# Substitutions in a minibinder against 4-hydroxybenzoyl-CoA thioesterase

The target is 4-hydroxybenzoyl-CoA thioesterase from Pseudomonadota.

Target sequence: MSQNCRILGNTFHSDMLVRFSHCDPAGIVFYPQYFIMFNGLVEDWFNQGLGVNYARYITEHRLGFPIVKLECDFVAPSKIGEIITLGLRLEKLGRSSMAIAVDCRYRNEERLRARFVLVAMDLERQRAQPIPDDLRELMQAFEQGQFDINNLRRDS

Starting binder sequence: HFLNLYGKRLIIHQPVEMPDEEMEEIYLNDPKLKDEIKAKIKEHKELKEKGSNEQVIFERVEN

A model of the two together, with the target as the first chain:
């Protein structure tokens, strides 16, 4: 699915169509689907926001980024057919950990707020490892607003 | 019928093995975590130190 992604200031934004497959029989997003959306958002943030290949970290470097802590406030329902916008900010960068805030909006209405922590994990040893230096530098630059889209458009 | 979470907060913790200082930074020193959650995370750490493969996953819904 092609997504409309952009960085404004220090926030990575991604638009998503709420589909039938996301919803319960009443046409309202079934909450576990948000966790799948959060994982996808992190992957998109790496690939389209930071310009790094998320899948290669797993397959070549044997490095994963699991969510180890999550708090999620469900503010209002998101409904089938809506185009929602997820926004991702990096709040804190530890040795192995990344504290992330996510919000979900439909137009100007807040639907969800989440905070979660990713950890860089050695997939072979199943334990945390330091964030690679080059990735850390990209994350710091993102946090500082250095990827702002002011002069970037998808079609340019 | 599915669970209605509007106006509520879902909290999920699924720790991985990490140095004690990082575990403490993420879980044990977080001023927003309730003492019950902190106690369960500390129990998980103690089980891992004794060689247990048991995992502790905590889920909680708050109003």
């Amino acid at each position: 699915m092609s997504q409309n992604c952009r960085i404004l200031g220090n926030t990575f934004h991604s638009d998503m169509l709420v589909r039938f497959s996301h919803c319960d029989p009443a046409g309202i997003v079934f909450y576990p689907q948000y966790f799948i959306m959060f994982n996808g958002l992190v992957e998109d943030w790496f690939n389209q926001g930071l310009g790094v290949n998320y899948a290669r970290y797993i397959t070549e470097h044997r490095l994963g980024f699991p969510i180890v802590k999550l708090e999620c406030d469900f503010v209002a329902p998101s409904k089938i057919g809506e185009i929602i916008t997820l926004g991702l900010r990096l709040e804190k960068l530890g040795r192995s950990s990344m504290a992330i805030a996510v919000d979900c909006r439909y137009r100007n209405e807040e639907r969800l707020r989440a905070r979660f922590v990713l950890v860089a994990m050695d997939l072979e040893r199943q334990r945390a490892q330091p964030i690679p230096d080059d990735l850390r530098e990209l994350m710091q630059a993102f946090e500082q607003g250095q990827f702002d889209i002011n002069n970037l458009r998808r079609d340019s | 019928h599915f669970l209605n979470l509007y106006g509520k907060r879902l909290i999920i913790h699924q720790p991985v093995e990490m140095p004690d200082e990082e575990m403490e930074e993420i879980y044990l020193n977080d001023p927003k975590l309730k003492d019950e959650i902190k106690a369960k995370i500390k129990e998980h750490k103690e089980l891992k130190e004794k060689g247990s493969n048991e995992q502790v996953i905590f889920e909680r819904v708050e109003n």

All structures and binding outcomes here are predicted by computation, and none is measured experimentally.

## The first strand and first helix

The first variant carries K8P in the binder's first strand, where Lys8 forms a main-chain hydrogen bond with target Phe74. With K8P applied, predicted binding is greatly reduced, and the starting design remains the running best. The variant cannot be placed reliably on the target. Proline lacks an amide hydrogen and restricts backbone geometry, so it probably disrupts the pairing between the binder and target strands.

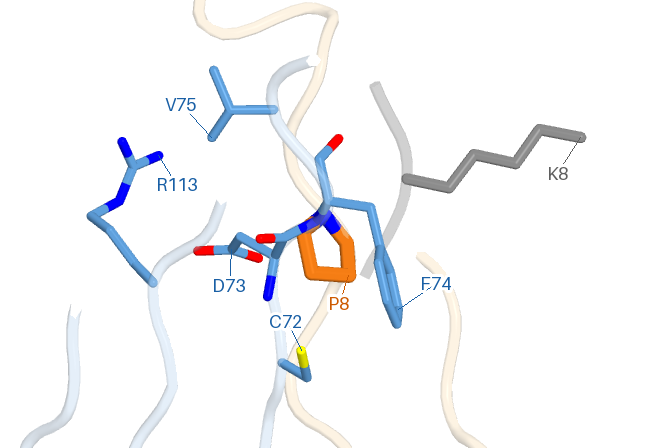
K8P overlaid on the earlier pose near target Asp73, Phe74 and Val75, with the old side chain in gray, the new one in orange and target residues in blue. These views use one predicted model apiece and draw its polar contacts as dashes; some don't hold up in repeat predictions, and the text doesn't count them.

Y27M replaces a tyrosine in the binder's first helix that donates a hydrogen bond to the backbone of target Val68 and lies against Val68 and Lys69. Grafting Y27M onto the running best is predicted to loosen its grip severely, and the substitution is dropped. No dependable bound structure emerges. Methionine has neither the ring nor the hydroxyl, which together may anchor the helix.

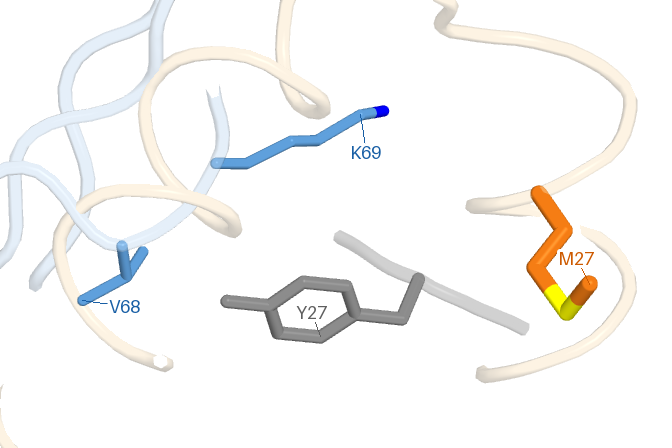
Y27M overlaid on the earlier pose beside target Val68 and Lys69.

R9K alters binder Arg9, a first-strand residue that rests against target Asp73 and forms a salt bridge with it. The R9K variant is expected to engage the target less strongly than the running best, so arginine stays. The variant's binding mode is uncertain. Since lysine keeps the positive charge, the loss may reflect arginine's longer reach and its flat guanidinium group, which can engage both oxygens of a carboxylate.

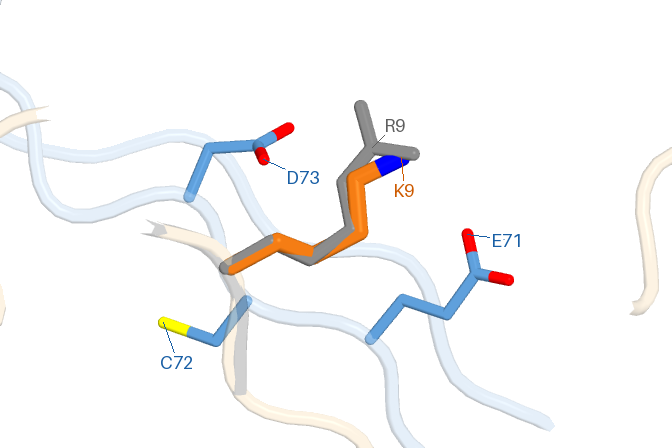
R9K with target Glu71, Cys72 and Asp73.

L10W changes the next binder residue, whose side chain nestles among target Tyr31, Phe35 and Phe74 while its backbone pairs with target Cys72. The model suggests that L10W leaves affinity lower than before, and leucine is retained. The new contacts cannot be assigned with confidence, but the indole is plausibly too large for the space between these aromatic rings.

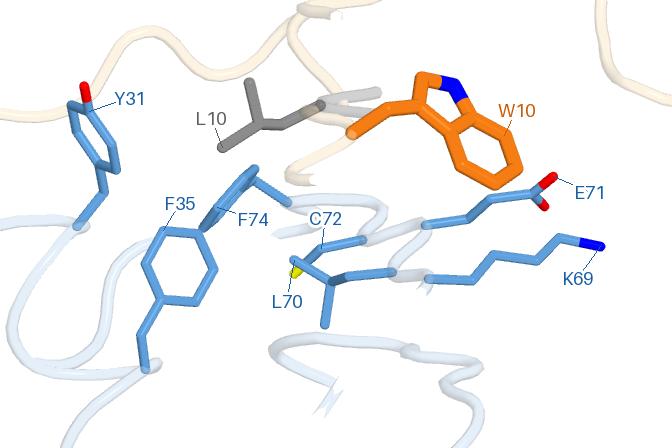
L10W overlaid on the earlier pose among target Tyr31, Phe35, Cys72 and Phe74.

## The loops flanking the first strand

F2H lies in the binder's N-terminal loop, where Phe2 touches target Asp24 and Pro25. From what the model says, F2H likely enhances binding by a large margin, and this variant becomes the running best. His2 lies against target Phe30 instead. Farther away, binder Asn29 gains a hydrogen bond to target Lys69, while binder Asp30 loses its salt bridge to that lysine. Two like-charge pairings also disappear: binder Asp30 with target Glu71, and binder Lys32 with target Arg115. Relief of this repulsion may contribute, so the gain need not come from the histidine's own contact.

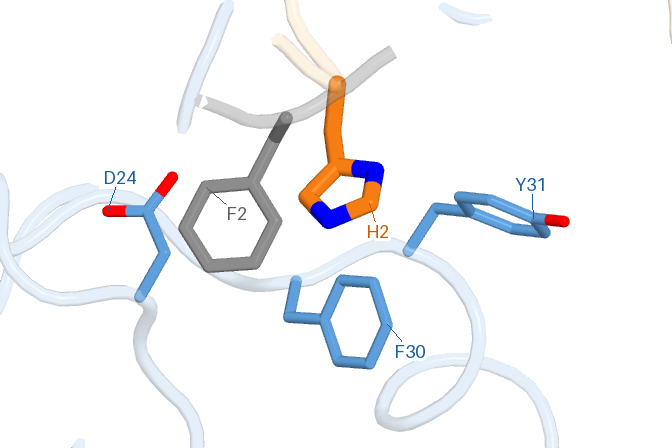
F2H near target Asp24, Phe30 and Tyr31, with the old binder overlaid on the new pose.

The next variant combines Q14V and E59V. Binder Gln14, just past the first strand, shares a backbone hydrogen bond with target Val68, whereas Glu59, in the binder's second strand, has no lasting target contact. Swapped into the running best, the pair boosts predicted binding, and both are carried forward. Val14 keeps the hydrogen bond and adds nonpolar contact with target Val68, while Val59 stays off the interface. The added contact is a plausible cause, but neither substitution is tested alone.

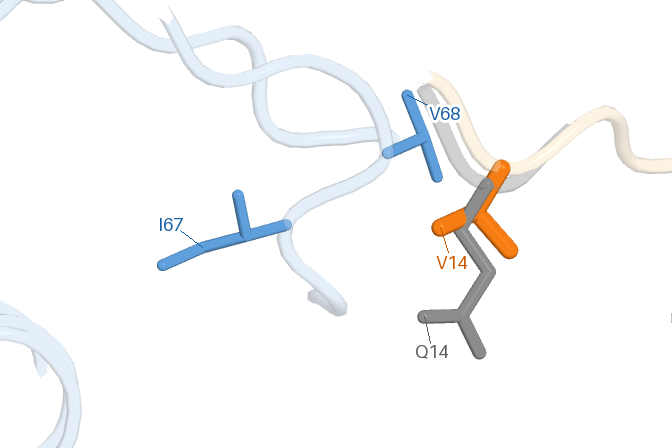
Q14V beside target Ile67 and Val68.

## Helix contacts and the aromatic patch

I26L affects the binder's first helix, where Ile26 fits against target Lys69, Ser97 and Val117 and accepts a hydrogen bond from Lys69 through its backbone. With I26L applied, modelled binding is reduced, and the running best is unchanged. Leu26 keeps the hydrogen bond and the Val117 contact but no longer fits closely against Lys69 or Ser97. The two side chains are isomers, so the position of the branch appears to matter here.

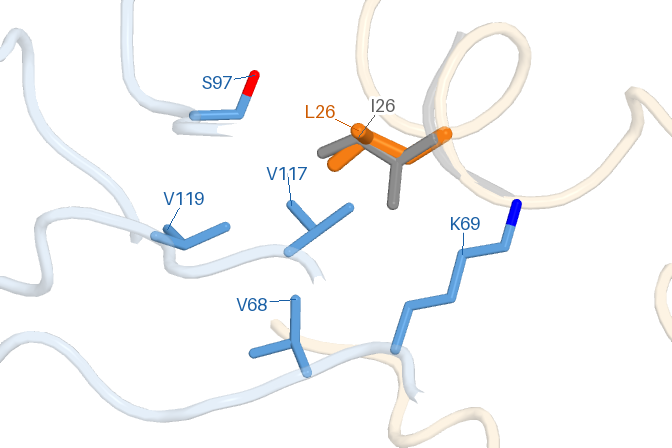
I26L among target Lys69, Ser97, Val117 and Val119.

E22L removes a carboxylate from the same helix. Binder Glu22 forms a salt bridge with target Arg95 and hydrogen bonds with both the backbone and side chain of target Ser96. Grafting E22L onto the running best greatly loosens its predicted grip, and the variant is set aside. Leu22 touches target Ser96 and Val119, and binder Glu25 gains a hydrogen bond to target Ser97. However, binder Ile26 and Tyr27 lose their packing with target Ser97 and Val68, respectively, and binder Asn29 loses its bond to target Lys69. Nonpolar contact apparently cannot replace the polar interactions that position this helix.

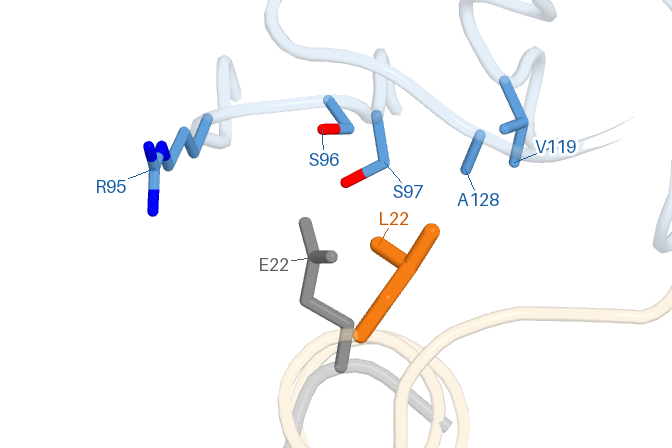
E22L near target Arg95, Ser96, Ser97 and Val119.

L10N and I26M together change the binder leucine facing target Tyr31, Phe35 and Phe74 and the isoleucine facing target Lys69, Ser97 and Val117. This variant is predicted to engage the target far less strongly than the running best and is not kept. Its position on the target is unresolved. Asparagine would bring a polar amide into an aromatic patch, and methionine lacks isoleucine's branched shape, so either or both may be responsible.

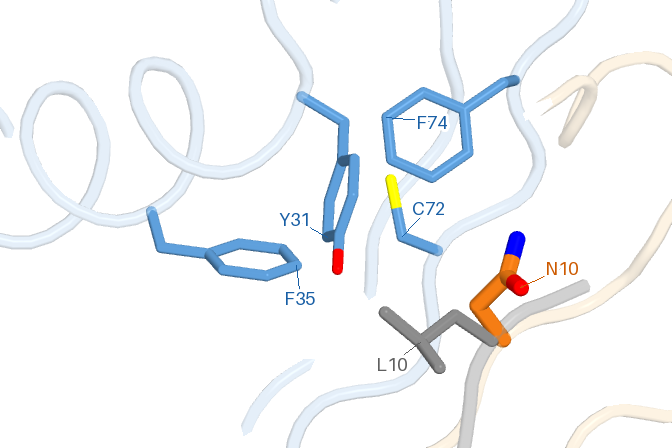
L10N with target Tyr31, Phe35, Cys72 and Phe74.

## Positions outside the contact surface

H44F sits in the binder's second helix, where His44 makes no persistent contact with the target. The model suggests that H44F leaves affinity higher than before, and it joins the running best. Phe44 is likewise off the interface. Binder Tyr27 gains contact with target Lys69, while binder Val14 loses its packing against target Val68 and binder Glu22 loses its bond to the backbone of target Ser96. These mixed changes do not explain the gain, though an effect on the binder's own fold is possible.

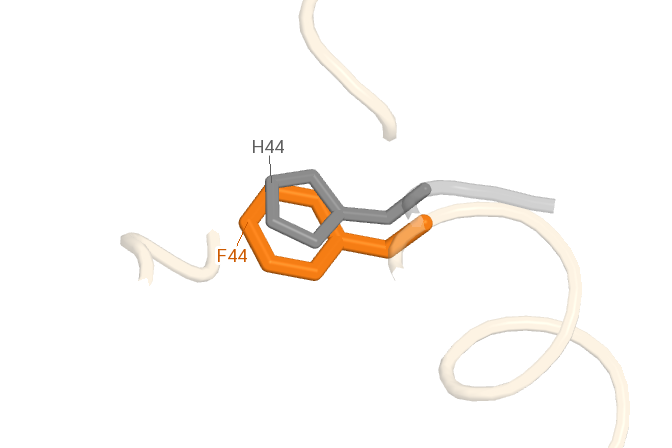
H44F, with no target residue near enough to be drawn.

Q55P places proline in a binder loop where Gln55 has no stable partner on the target. From what the model says, Q55P likely has little or no effect on binding, and it is not adopted. Pro55 makes no stable target contact either. Unlike position 8, this site does not pair with the target's backbone, which may be why it tolerates proline.

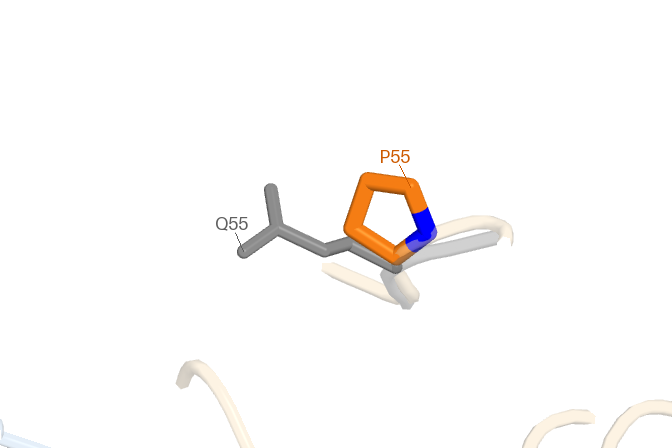
Q55P, with no target residue within drawing distance.

## The polar site at target Arg95 and Ser96

E22A truncates binder Glu22, which in the running best lies along target Arg95, forms a salt bridge with it and hydrogen-bonds to target Ser96. Swapped into the running best, E22A severely impairs computed binding and is discarded. Ala22 only grazes Ser96. Binder Glu21 picks up a salt bridge to Arg95, and binder Pro19 and Glu25 meet target Ala128 and Gly94, respectively. Meanwhile, Glu25 loses its salt bridge to target Lys92, and binder Ile26 loses its hold on target Lys69. As with leucine, removing the carboxylate seems to unsettle the neighboring helix contacts.

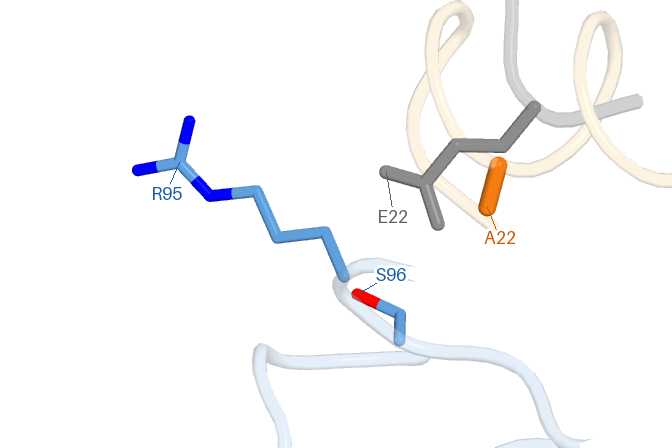
E22A beside target Arg95 and Ser96.

E22D shortens the same side chain by one methylene while preserving the carboxylate that meets target Arg95 and Ser96. With E22D applied, binding is predicted to be reduced, so glutamate stays. Asp22 retains the salt bridge and hydrogen bond, and binder Glu21 and Arg9 gain salt bridges to target Arg95 and Glu71, respectively. Yet binder Glu25, Ile26 and Asn29 lose their respective contacts with target Lys92, Val117 and Lys69. Keeping the charge probably makes the loss milder than with leucine or alanine, but the shorter reach may pull the helix out of position.

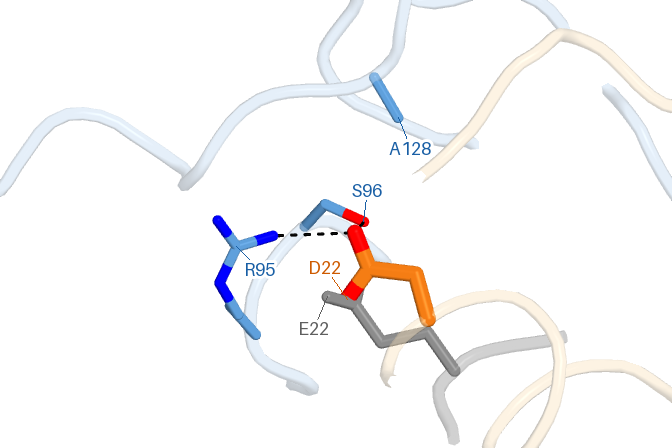
E22D with target Arg95, Ser96 and Ala128.

## Side chains along the first strand and the preceding loop

K8D and I11K both alter charge along the binder's first strand. Lys8 pairs through its backbone with target Phe74, and Ile11 leans against target Glu71. Grafting both onto the running best is expected to loosen its grip, and neither is kept. Asp8 preserves the backbone bond, and Lys11 touches Glu71 without forming a salt bridge. Elsewhere, binder Val16 and Tyr27 lose contact with target Met121 and Lys69, respectively. Those losses may underlie the decline, which cannot be assigned to either substitution.

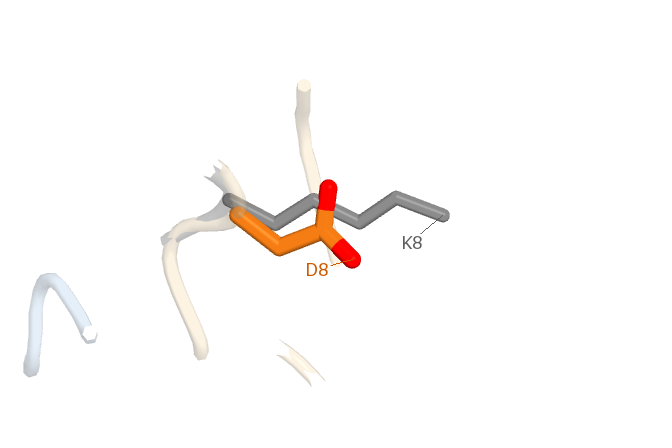
K8D, with no target residue close enough to appear.

L5V is paired with I12E. Leu5, in the binder's N-terminal loop, contacts target Tyr31 and Phe74, while Ile12 in the strand rests on target Leu70 and pairs with its backbone. The model suggests that the pair leaves affinity lower than before, and the running best stands. Val5 still reaches both aromatic residues, whereas Glu12 keeps only the backbone bond. Placing a charge beside Leu70 is a likely cost, although L5V may also contribute.

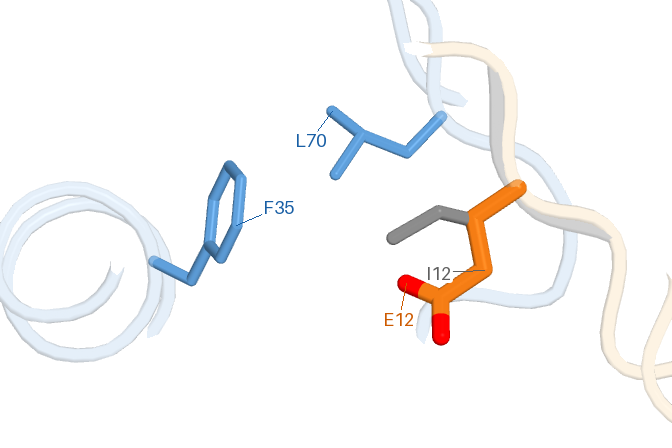
I12E near target Phe35 and Leu70.

R9M and Y27T replace the binder arginine that forms a salt bridge with target Asp73 and the tyrosine that engages target Val68 and Lys69. From what the model says, the combination likely diminishes binding sharply, and it is not carried forward. No trustworthy arrangement of the complex is obtained. Methionine cannot form a salt bridge, and threonine's hydroxyl probably falls short of the target backbone. Their shares of the loss are unknown, but R9K and Y27M suggest that both positions are sensitive.

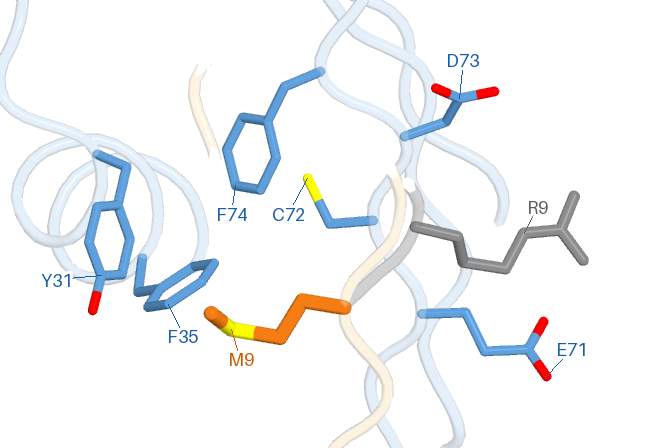
R9M with target Glu71, Cys72, Asp73 and Phe74.

Y6I changes the binder loop residue that lies across target Phe74, Ala76 and Pro77. The Y6I variant is predicted to engage the target about as strongly as the running best, which keeps its tyrosine. Ile6 retains the Ala76 and Pro77 contacts and exchanges Phe74 for target Val75. This patch appears to accept aliphatic as well as aromatic side chains.

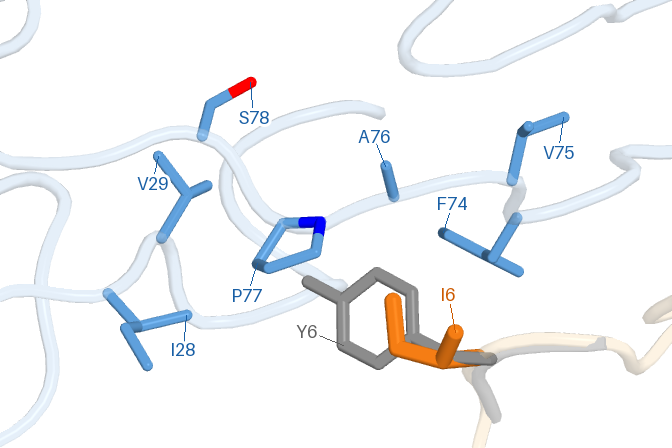
Y6I near target Phe74, Val75, Ala76 and Pro77.

Y6F removes only the hydroxyl from that tyrosine, leaving the ring that meets target Phe74, Ala76 and Pro77. Swapped into the running best, Y6F does not appreciably alter predicted binding and is not taken up. Phe6 touches the same residues. Together with Y6I, this suggests that the position mainly supplies nonpolar surface.

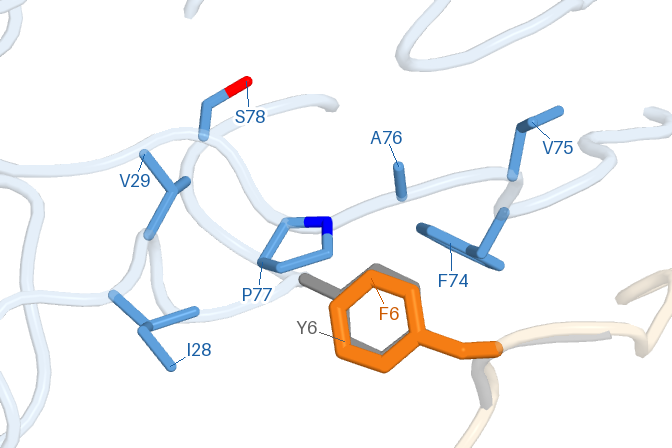
Y6F beside target Phe74, Ala76 and Pro77.

I12V trims one carbon from binder Ile12, which contacts target Leu70 through both side chain and backbone. With I12V applied, modelled binding is essentially maintained, and the running best is unchanged. Val12 keeps the backbone bond but loses the side-chain contact. Glu12 loses that contact too, so the decline with L5V and I12E more likely reflects the added charge or the change at position 5.

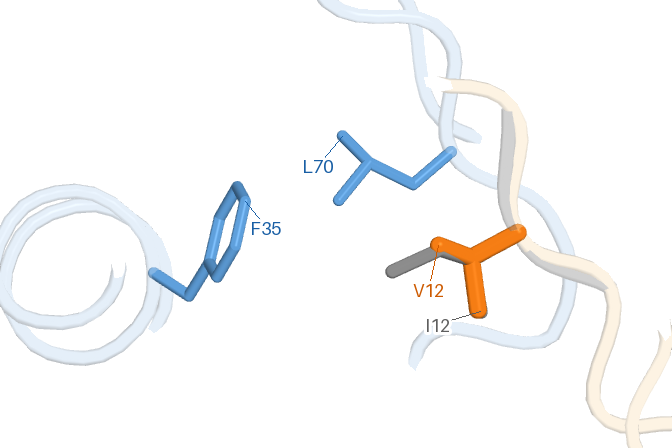
I12V with target Phe35 and Leu70.

## The interface as a whole

The best design overall carries F2H, Q14V, H44F and E59V. It is predicted to bind far better than the starting design, and its interface is modelled with confidence.

Final binder sequence: HHLNLYGKRLIIHVPVEMPDEEMEEIYLNDPKLKDEIKAKIKEFKELKEKGSNEQVIFVRVEN

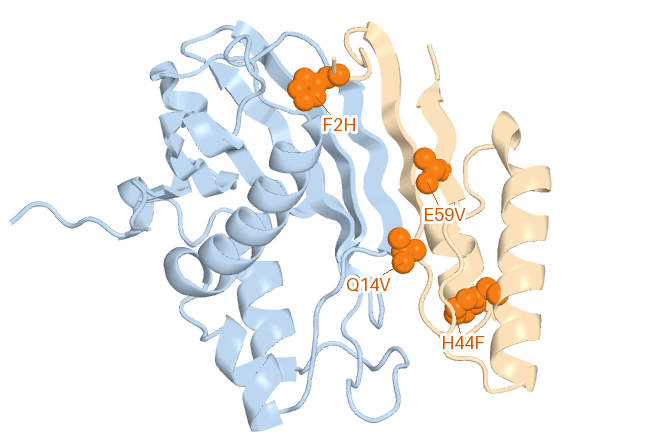
The final complex, with the target in pale blue, the binder in pale orange and side chains that differ from the start as orange spheres.

The predictions favor a binder that pairs its backbone with the target segment from Val68 to Phe74, using binder positions 7, 8, 10, 12 and 14. Along this strand, they prefer leucine at position 10 for the target's aromatic patch and arginine at position 9 for target Asp73. On the binder's first helix, they favor Glu22 for its charge and reach toward target Arg95 and Ser96, Ile26 for its branched shape, and Tyr27 for its ring and its hydrogen bond to target Val68.

Binder position 6 accepts tyrosine, phenylalanine or isoleucine, and position 12 accepts isoleucine or valine. Binder His2 and Phe44 are favored although neither holds a steady target contact in the final complex, and Val14 and Val59 are supported only as a pair.

The predictions argue against proline at binder position 8, lysine at 9, tryptophan at 10, a shortened or uncharged side chain at 22, leucine at 26 and methionine at 27. More tentatively, since these come only in combined substitutions, they disfavor polar or charged replacements for the strand's nonpolar residues at positions 10 to 12.